Biochemist: A tryptophan on a strand stands out in this mostly helical site on a DUF3658 domain-containing protein from Variovorax. The binder is a nanobody, and both chains are numbered sequentially, without an antibody scheme.

The target is: MPRRCKVFGRIWPEADVHPGHASWGFRTMTDNDTFDTELSPAEREQVARLPESDLALIDAALLSQVTGQWRKVARVVGMAMLSMPDHTEDVPDAFFARRVALLVESGRLESQGDLRRMRFSEVRWRSA

The starting design is: EVQLVESGGGLVQAGGSLRLSCVASGINFSDSAMAWYRQPPGNERDWVATIVREEELYADSVKGRFTVSRDNAKNTLYLQMNSLEPEDTATYYCWDFHNKIWGQGTLVTVSS

Modelled complex:
Amino acid sequence: MPRRCKVFGRIWPEADVHPGHASWGFRTMTDNDTFDTELSPAEREQVARLPESDLALIDAALLSQVTGQWRKVARVVGMAMLSMPDHTEDVPDAFFARRVALLVESGRLESQGDLRRMRFSEVRWRSA
Amino acid sequence: EVQLVESGGGLVQAGGSLRLSCVASGINFSDSAMAWYRQPPGNERDWVATIVREEELYADSVKGRFTVSRDNAKNTLYLQMNSLEPEDTATYYCWDFHNKIWGQGTLVTVSS
């Protein structure tokens, strides 16, 4: 069952998804069909309404799970969603994955692999 | 045992300033990602600010007024709150992302 997290101050049921678990059902496809960063039209509308403070909270949760060692993006995303103290179902894991890609693009993180595929990419803090 | 203890709350007039502290024990503070949350009376907890490595992240409602910082030698997280408003009235909590624990909270009351 796909679960969204409701960011900041909203009801967020405890997620039943473990880090690196990709069985949310929204990506029951072959590797050549869709990417983990793809959002449905409804999901795009939902995330487009997120205020800047919610984006900052999502980024903070993602950054809290990154280390100086390479870590799978799927683990970073899953653990970030679980680390949110007020759990909700409003924000899909695909959006968290897109925020990881943006953090890499902005120069905050290093990456290797295909960031569009969470289980086939890794991130770490950029070396000083 | 990991523990977080907030302090520095109290009654302050609108426009005033207050500095909160969160002392951590049983964790490696230099590697920690830490946050401040607040719970206004009768409401859910709201995220306030996060510090992770050299990055500081703020909720829109506190940008420019609040500053998060830490002293790794003292295992202490700080929240400097300036230009306080009555809507800042809340119990303030620190949160450790790694150990997933809360402190006990410290009450801040801002009166007009």

Structural biologist: That is the target's Trp125, which the binder meets with CDR2. However plausible they seem, all the structures and binding effects here are computed, not measured.

Biochemist: Does A33P, in CDR1, make the nanobody a weaker binder?

Structural biologist: Yes, much weaker by prediction. The binder's Ala33 rests against the target's helical Ser64, and with proline no reliable complex emerges. Proline restricts the backbone and lacks an amide hydrogen, which may distort this spot.

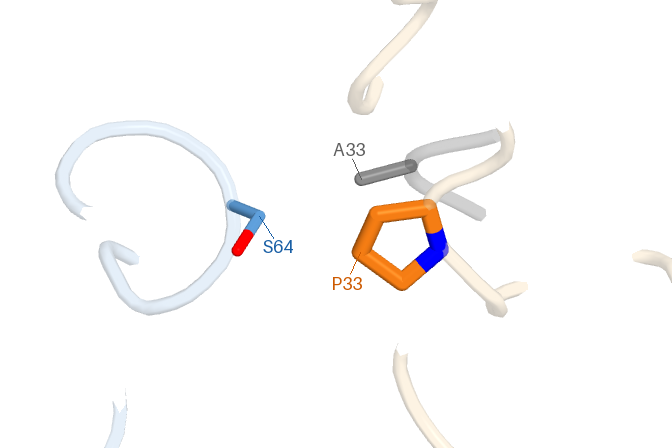
A33P beside the target's Ser64, with the old side chain gray, the new one orange and target residues blue. Dashes in these pictures mark polar contacts in a single prediction; the text counts only contacts that most of the models share.

Biochemist: Is V52I, in CDR2, deleterious to binding?

Structural biologist: Yes, severely so in the model. Val52 packs against the target's Leu63 and Trp125, whereas the isoleucine candidate has no dependable placement. The fit may be too snug for an extra carbon.

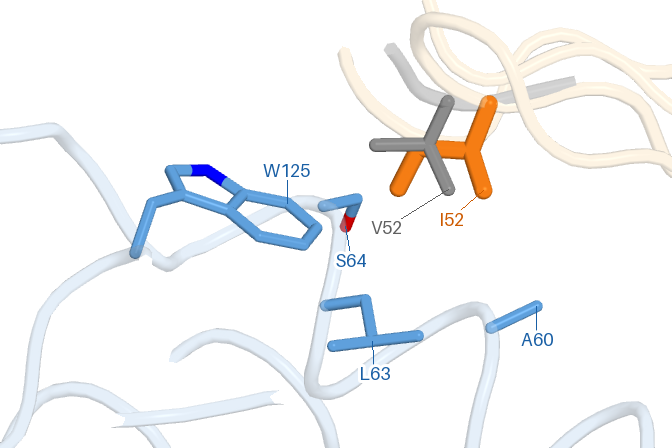
V52I with the target's Ala60, Leu63, Ser64 and Trp125.

Biochemist: Could F97Y, in CDR3, give a tighter hold?

Structural biologist: Yes, a far tighter predicted hold. Tyrosine keeps phenylalanine's contacts with the target's Ala61 and Ser64 and also reaches Ser83, while the binder's Trp95 gains a hydrogen bond to the Ser83 backbone. A ring with a polar tip seems to suit these serines. This becomes the working design.

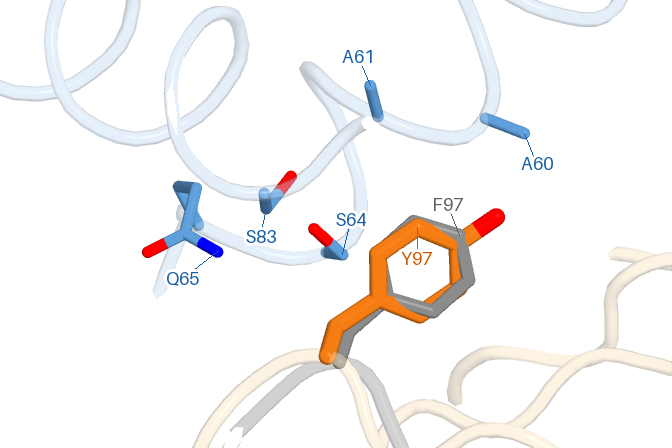
F97Y with the target's Ala61, Ser64 and Ser83.

Biochemist: Is E55D, in CDR2, bad news for binding?

Structural biologist: Neither good nor bad, as computed. Aspartate preserves glutamate's salt bridge to the target's Arg108 and trades contact with Trp125 for Leu63 and Arg108, while the binder's Tyr97 slips off Ser83. These shifts apparently balance, and Glu55 stays.

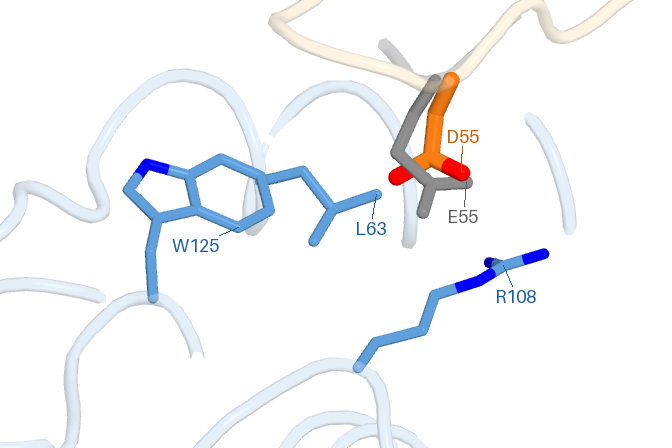
E55D with the target's Leu63, Arg108 and Trp125.

Biochemist: Does E55R weaken binding?

Structural biologist: Yes, the predicted weakening is large, and the docking becomes uncertain. The change replaces the partner of the target's Arg108 with another positive charge, so repulsion is a likely cause.

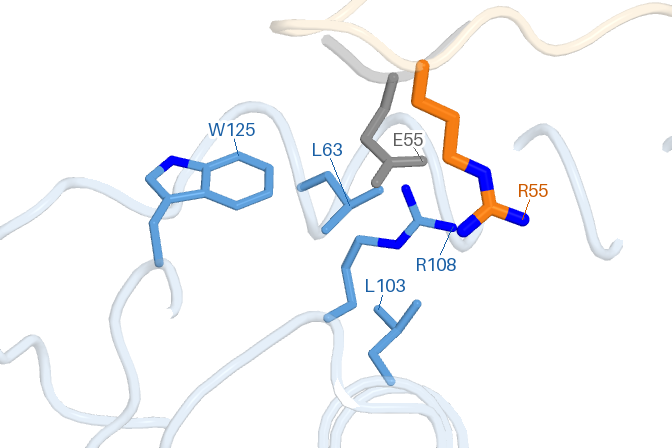
E55R with the target's Leu63, Arg108 and Trp125.

Biochemist: Is R53V, also in CDR2, deleterious?

Structural biologist: Yes, strongly, the model suggests. Arg53 lies against the target's Trp125, which valine only grazes. Contacts shift elsewhere too: the binder's Trp47 gains the target's Ala60, for instance, while Tyr97 loses Ala61. Arginine's length probably helps it cover the ring.

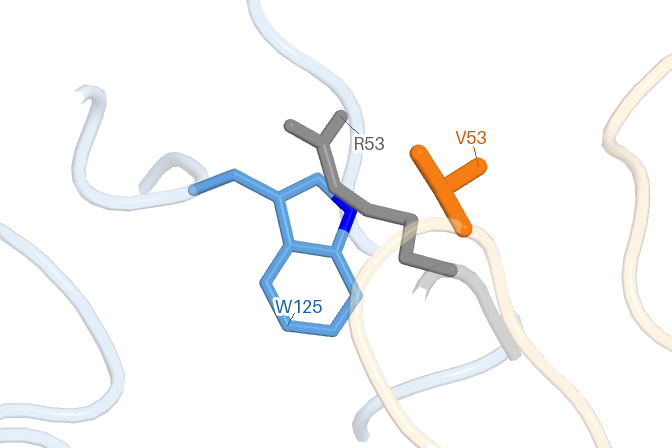
R53V beside the target's Trp125.

Biochemist: Could Y97H tighten the hold?

Structural biologist: No, a much looser hold is expected, with no trustworthy binding arrangement. Histidine's smaller, more polar ring may fail to span the target's Ala61, Ser64 and Ser83 as tyrosine does.

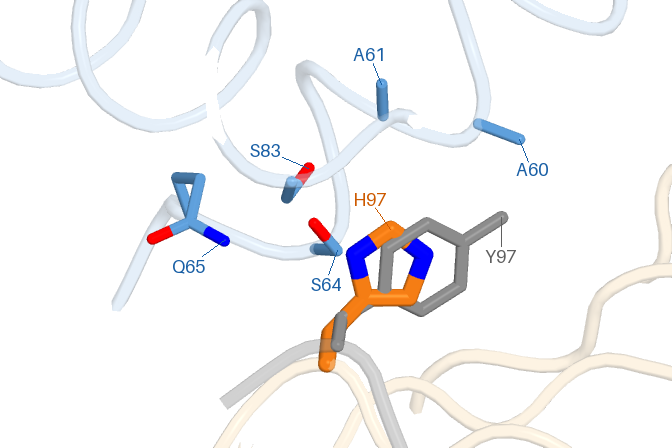
Y97H laid onto the earlier design's pose, with the target's Ala61, Ser64 and Ser83.

Biochemist: Is Y97T bad news?

Structural biologist: Yes, very bad news for predicted binding. The candidate finds no convincing place on the target. Threonine retains a hydroxyl but presumably lacks the ring surface and reach to replace tyrosine's packing.

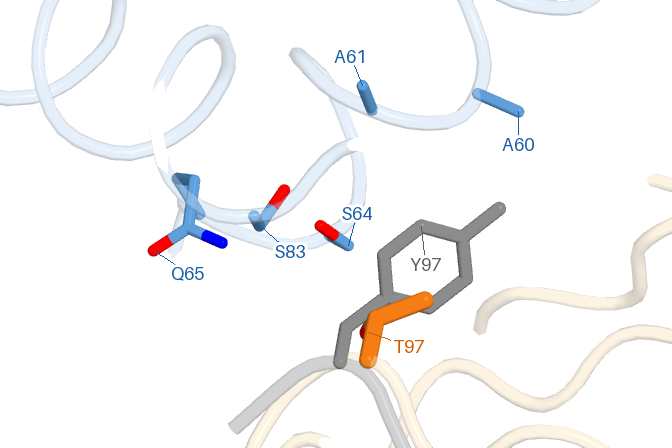
Y97T with the target's Ala61, Ser64 and Ser83.

Biochemist: Does E55I make it a weaker binder?

Structural biologist: Not weaker; stronger, in fact, by prediction. Isoleucine gives up the salt bridge but packs against the target's Leu63, Arg108 and Trp125, although the binder's Leu57 loses contact with Ala56. Nonpolar packing seems to be worth more here than the charge pair. The working design now carries Ile55 and Tyr97.

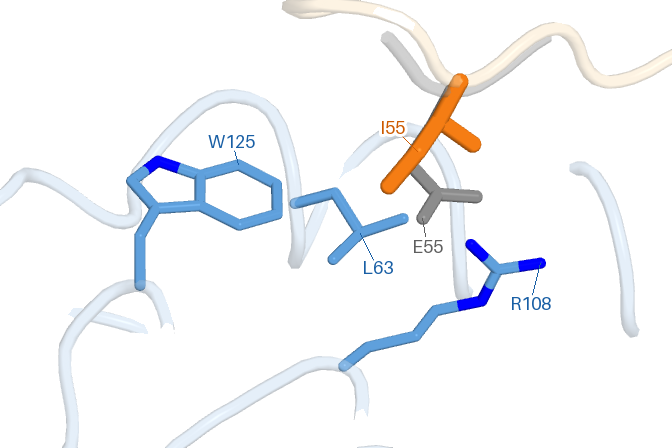
E55I with the target's Leu63, Arg108 and Trp125.

Biochemist: Is Y97W deleterious?

Structural biologist: Yes, heavily, as modelled. Tyrosine's fit against the target's Ala61, Ser64 and Ser83 gives way to an unreliable complex. Tryptophan may be too broad, which suggests that this position needs a particular ring size.

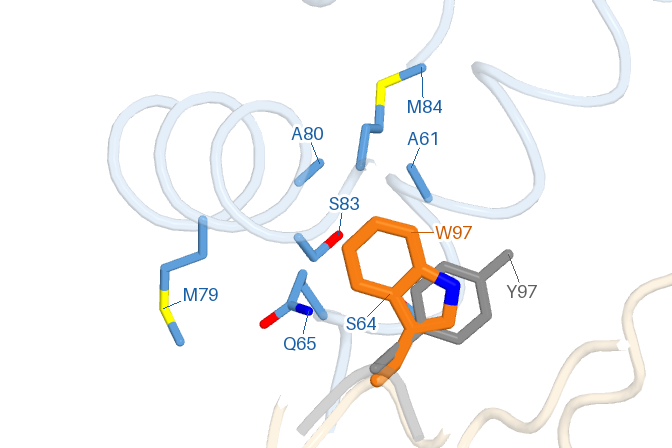
Y97W laid onto the earlier design's pose, with the target's Ala61, Ser64, Met79 and Ser83.

Biochemist: Could R53I together with H98E, in CDR3, give a tighter hold?

Structural biologist: No, the computed hold is far looser. Arg53 packs against the target's Trp125 and His98 hydrogen-bonds to the Ser64 backbone, but with both replaced there is no credible docking. Either change, or both, could be responsible.

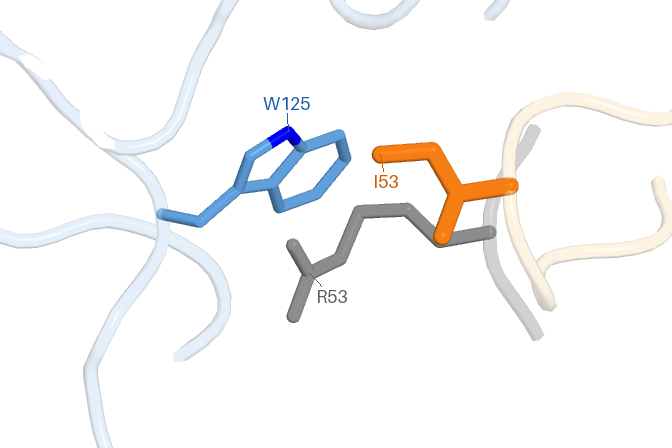
R53I, from the paired change, beside the target's Trp125.

Biochemist: Is T50D, in CDR2, bad news?

Structural biologist: Yes, the prediction is much worse, and the binder's placement becomes doubtful. Thr50 touches the target's Ala60, on a helix face rich in alanine and leucine. A carboxylate there would probably shed water without finding a partner.

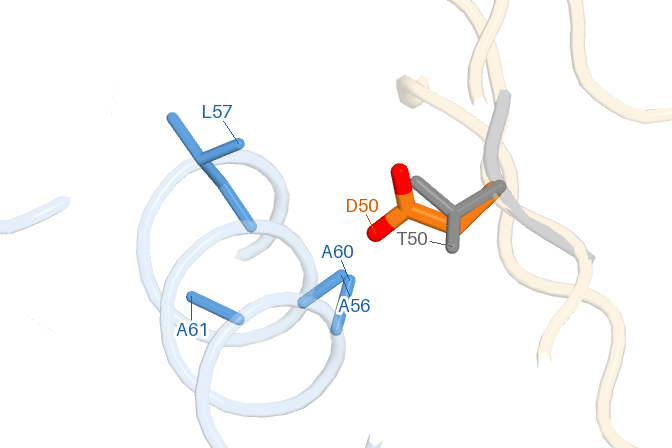
T50D laid onto the earlier design's pose, with the target's Ala56, Leu57, Ala60 and Ala61.

Biochemist: Does W95S, in CDR3, weaken binding?

Structural biologist: Yes, a steep drop is predicted, with no well-defined complex. Trp95 hydrogen-bonds to the target's Ser83 backbone and packs against Pro85 in the following loop. Serine is probably too short for either role.

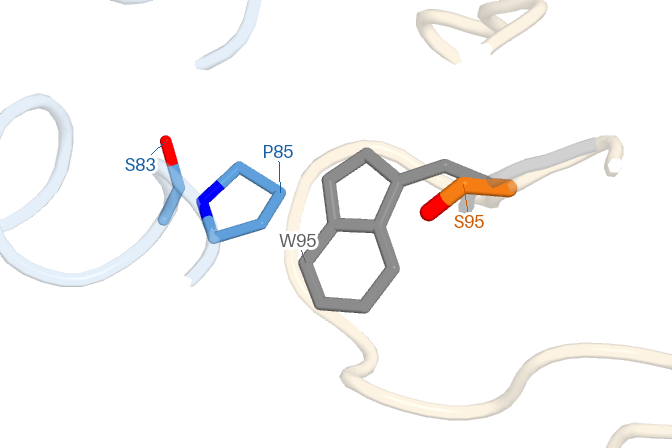
W95S laid onto the earlier design's pose, with the target's Ser83 and Pro85.

Biochemist: Is combining A59H in CDR2 with K100R in CDR3 deleterious?

Structural biologist: No, it is predicted to be advantageous. His59 packs against the target's Ser53, which alanine only brushes, and the binder's Asp60 exchanges packing on that serine for an added hydrogen bond. Arg100 touches the target's Leu82, as lysine does. The new contacts cluster around Ser53, but neither change can be credited alone. Both enter the working design.

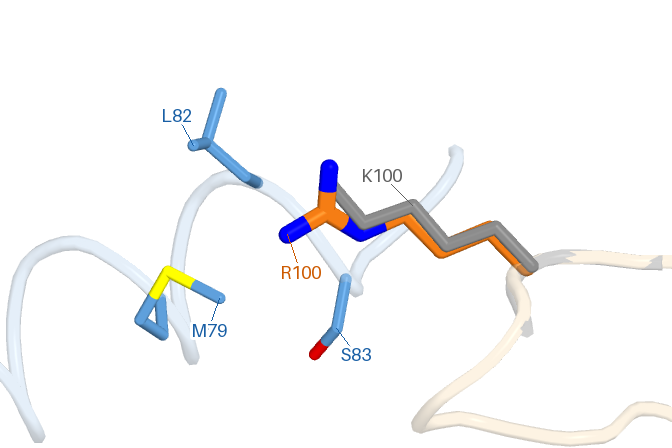
K100R, from the paired change, with the target's Met79, Leu82 and Ser83.

Biochemist: Could R100L tighten the hold?

Structural biologist: No, the expected hold stays similar. Leucine contacts the target's Ser83 in place of Leu82, so positive charge appears dispensable here. The working design keeps Arg100.

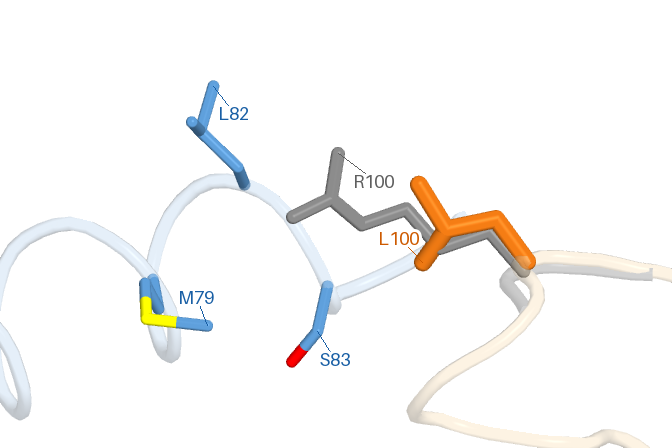
R100L with the target's Met79, Leu82 and Ser83.

Biochemist: Is R53G bad news?

Structural biologist: Yes, plainly bad news in the model. Glycine loses the packing on the target's Trp125 and makes no lasting contact, again suggesting that reach matters. The contacts do not explain why the penalty is milder than valine's, which arises in an earlier working design.

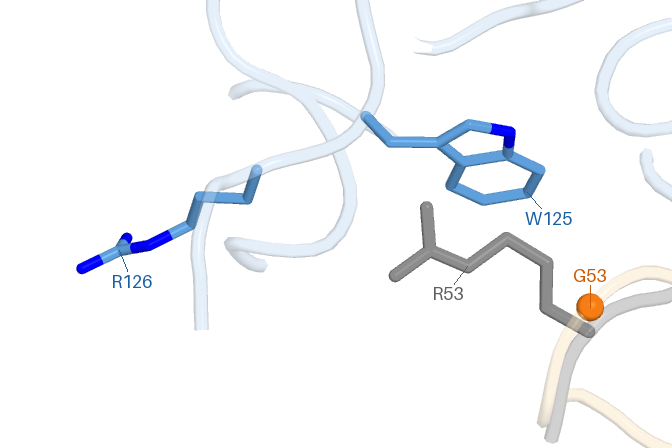
R53G with the target's Trp125 and Arg126.

Biochemist: Does A33L make it a weaker binder?

Structural biologist: Yes, far weaker as computed, with no secure docking. Alanine already touches the target's Ser64, so leucine probably crowds the helix. Together with proline's result, that suggests little room for anything larger.

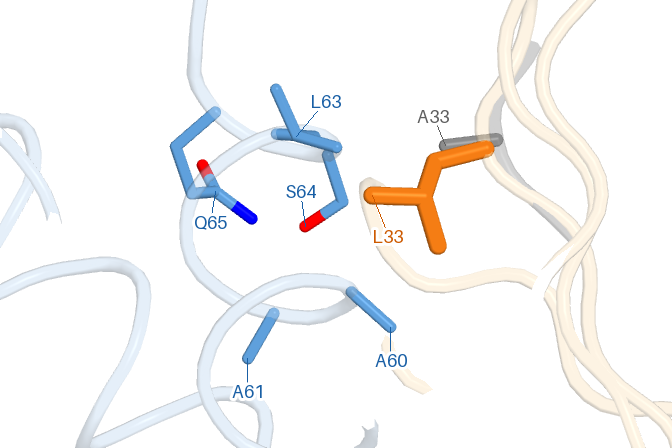
A33L laid onto the earlier design's pose, with the target's Ala60, Leu63 and Ser64.

Biochemist: Which design comes out best overall?

Structural biologist: The one carrying E55I, A59H, F97Y and K100R. It is predicted to bind far better than the start, and its interface is modelled with confidence.

Its sequence is: EVQLVESGGGLVQAGGSLRLSCVASGINFSDSAMAWYRQPPGNERDWVATIVREIELYHDSVKGRFTVSRDNAKNTLYLQMNSLEPEDTATYYCWDYHNRIWGQGTLVTVSS

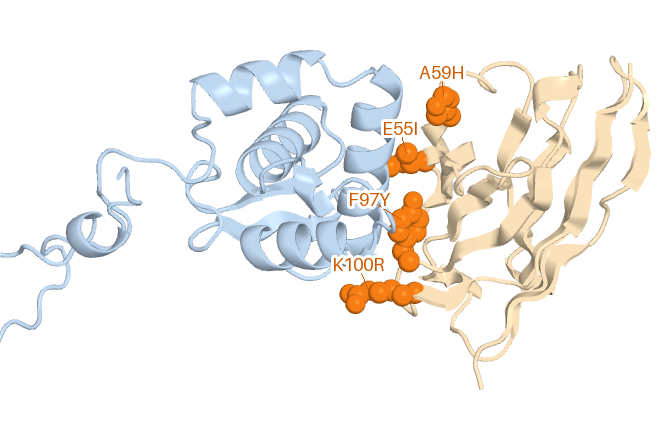
The whole final complex, with the target pale blue, the binder pale orange and the side chains that differ from the start as orange spheres.

Biochemist: So what does this target want from a binder?

Structural biologist: The predictions favor close-fitting side chains along the helix bearing Ala60 and Ser64: on the binder, a small alanine at 33, uncharged threonine at 50 and tyrosine at 97. Around the target's Leu63, Arg108 and Trp125, they favor valine at 52, a long arginine at 53 and nonpolar isoleucine at 55, even over a salt bridge.

They also favor keeping Trp95 for its hydrogen bond to the target's Ser83 backbone. His98 bonds to the Ser64 backbone, and the framework's Tyr37, Trp47 and Trp102 add packing, though none of these is tested alone. His59 and Arg100 are favored as a pair, and position 100 tolerates leucine.

The changes to avoid, on these predictions, are proline or bulk at 33, extra size at 52, charge like aspartate's at 50, positive charge at 55, short side chains at 53 or 95, and a smaller or broader replacement for Tyr97.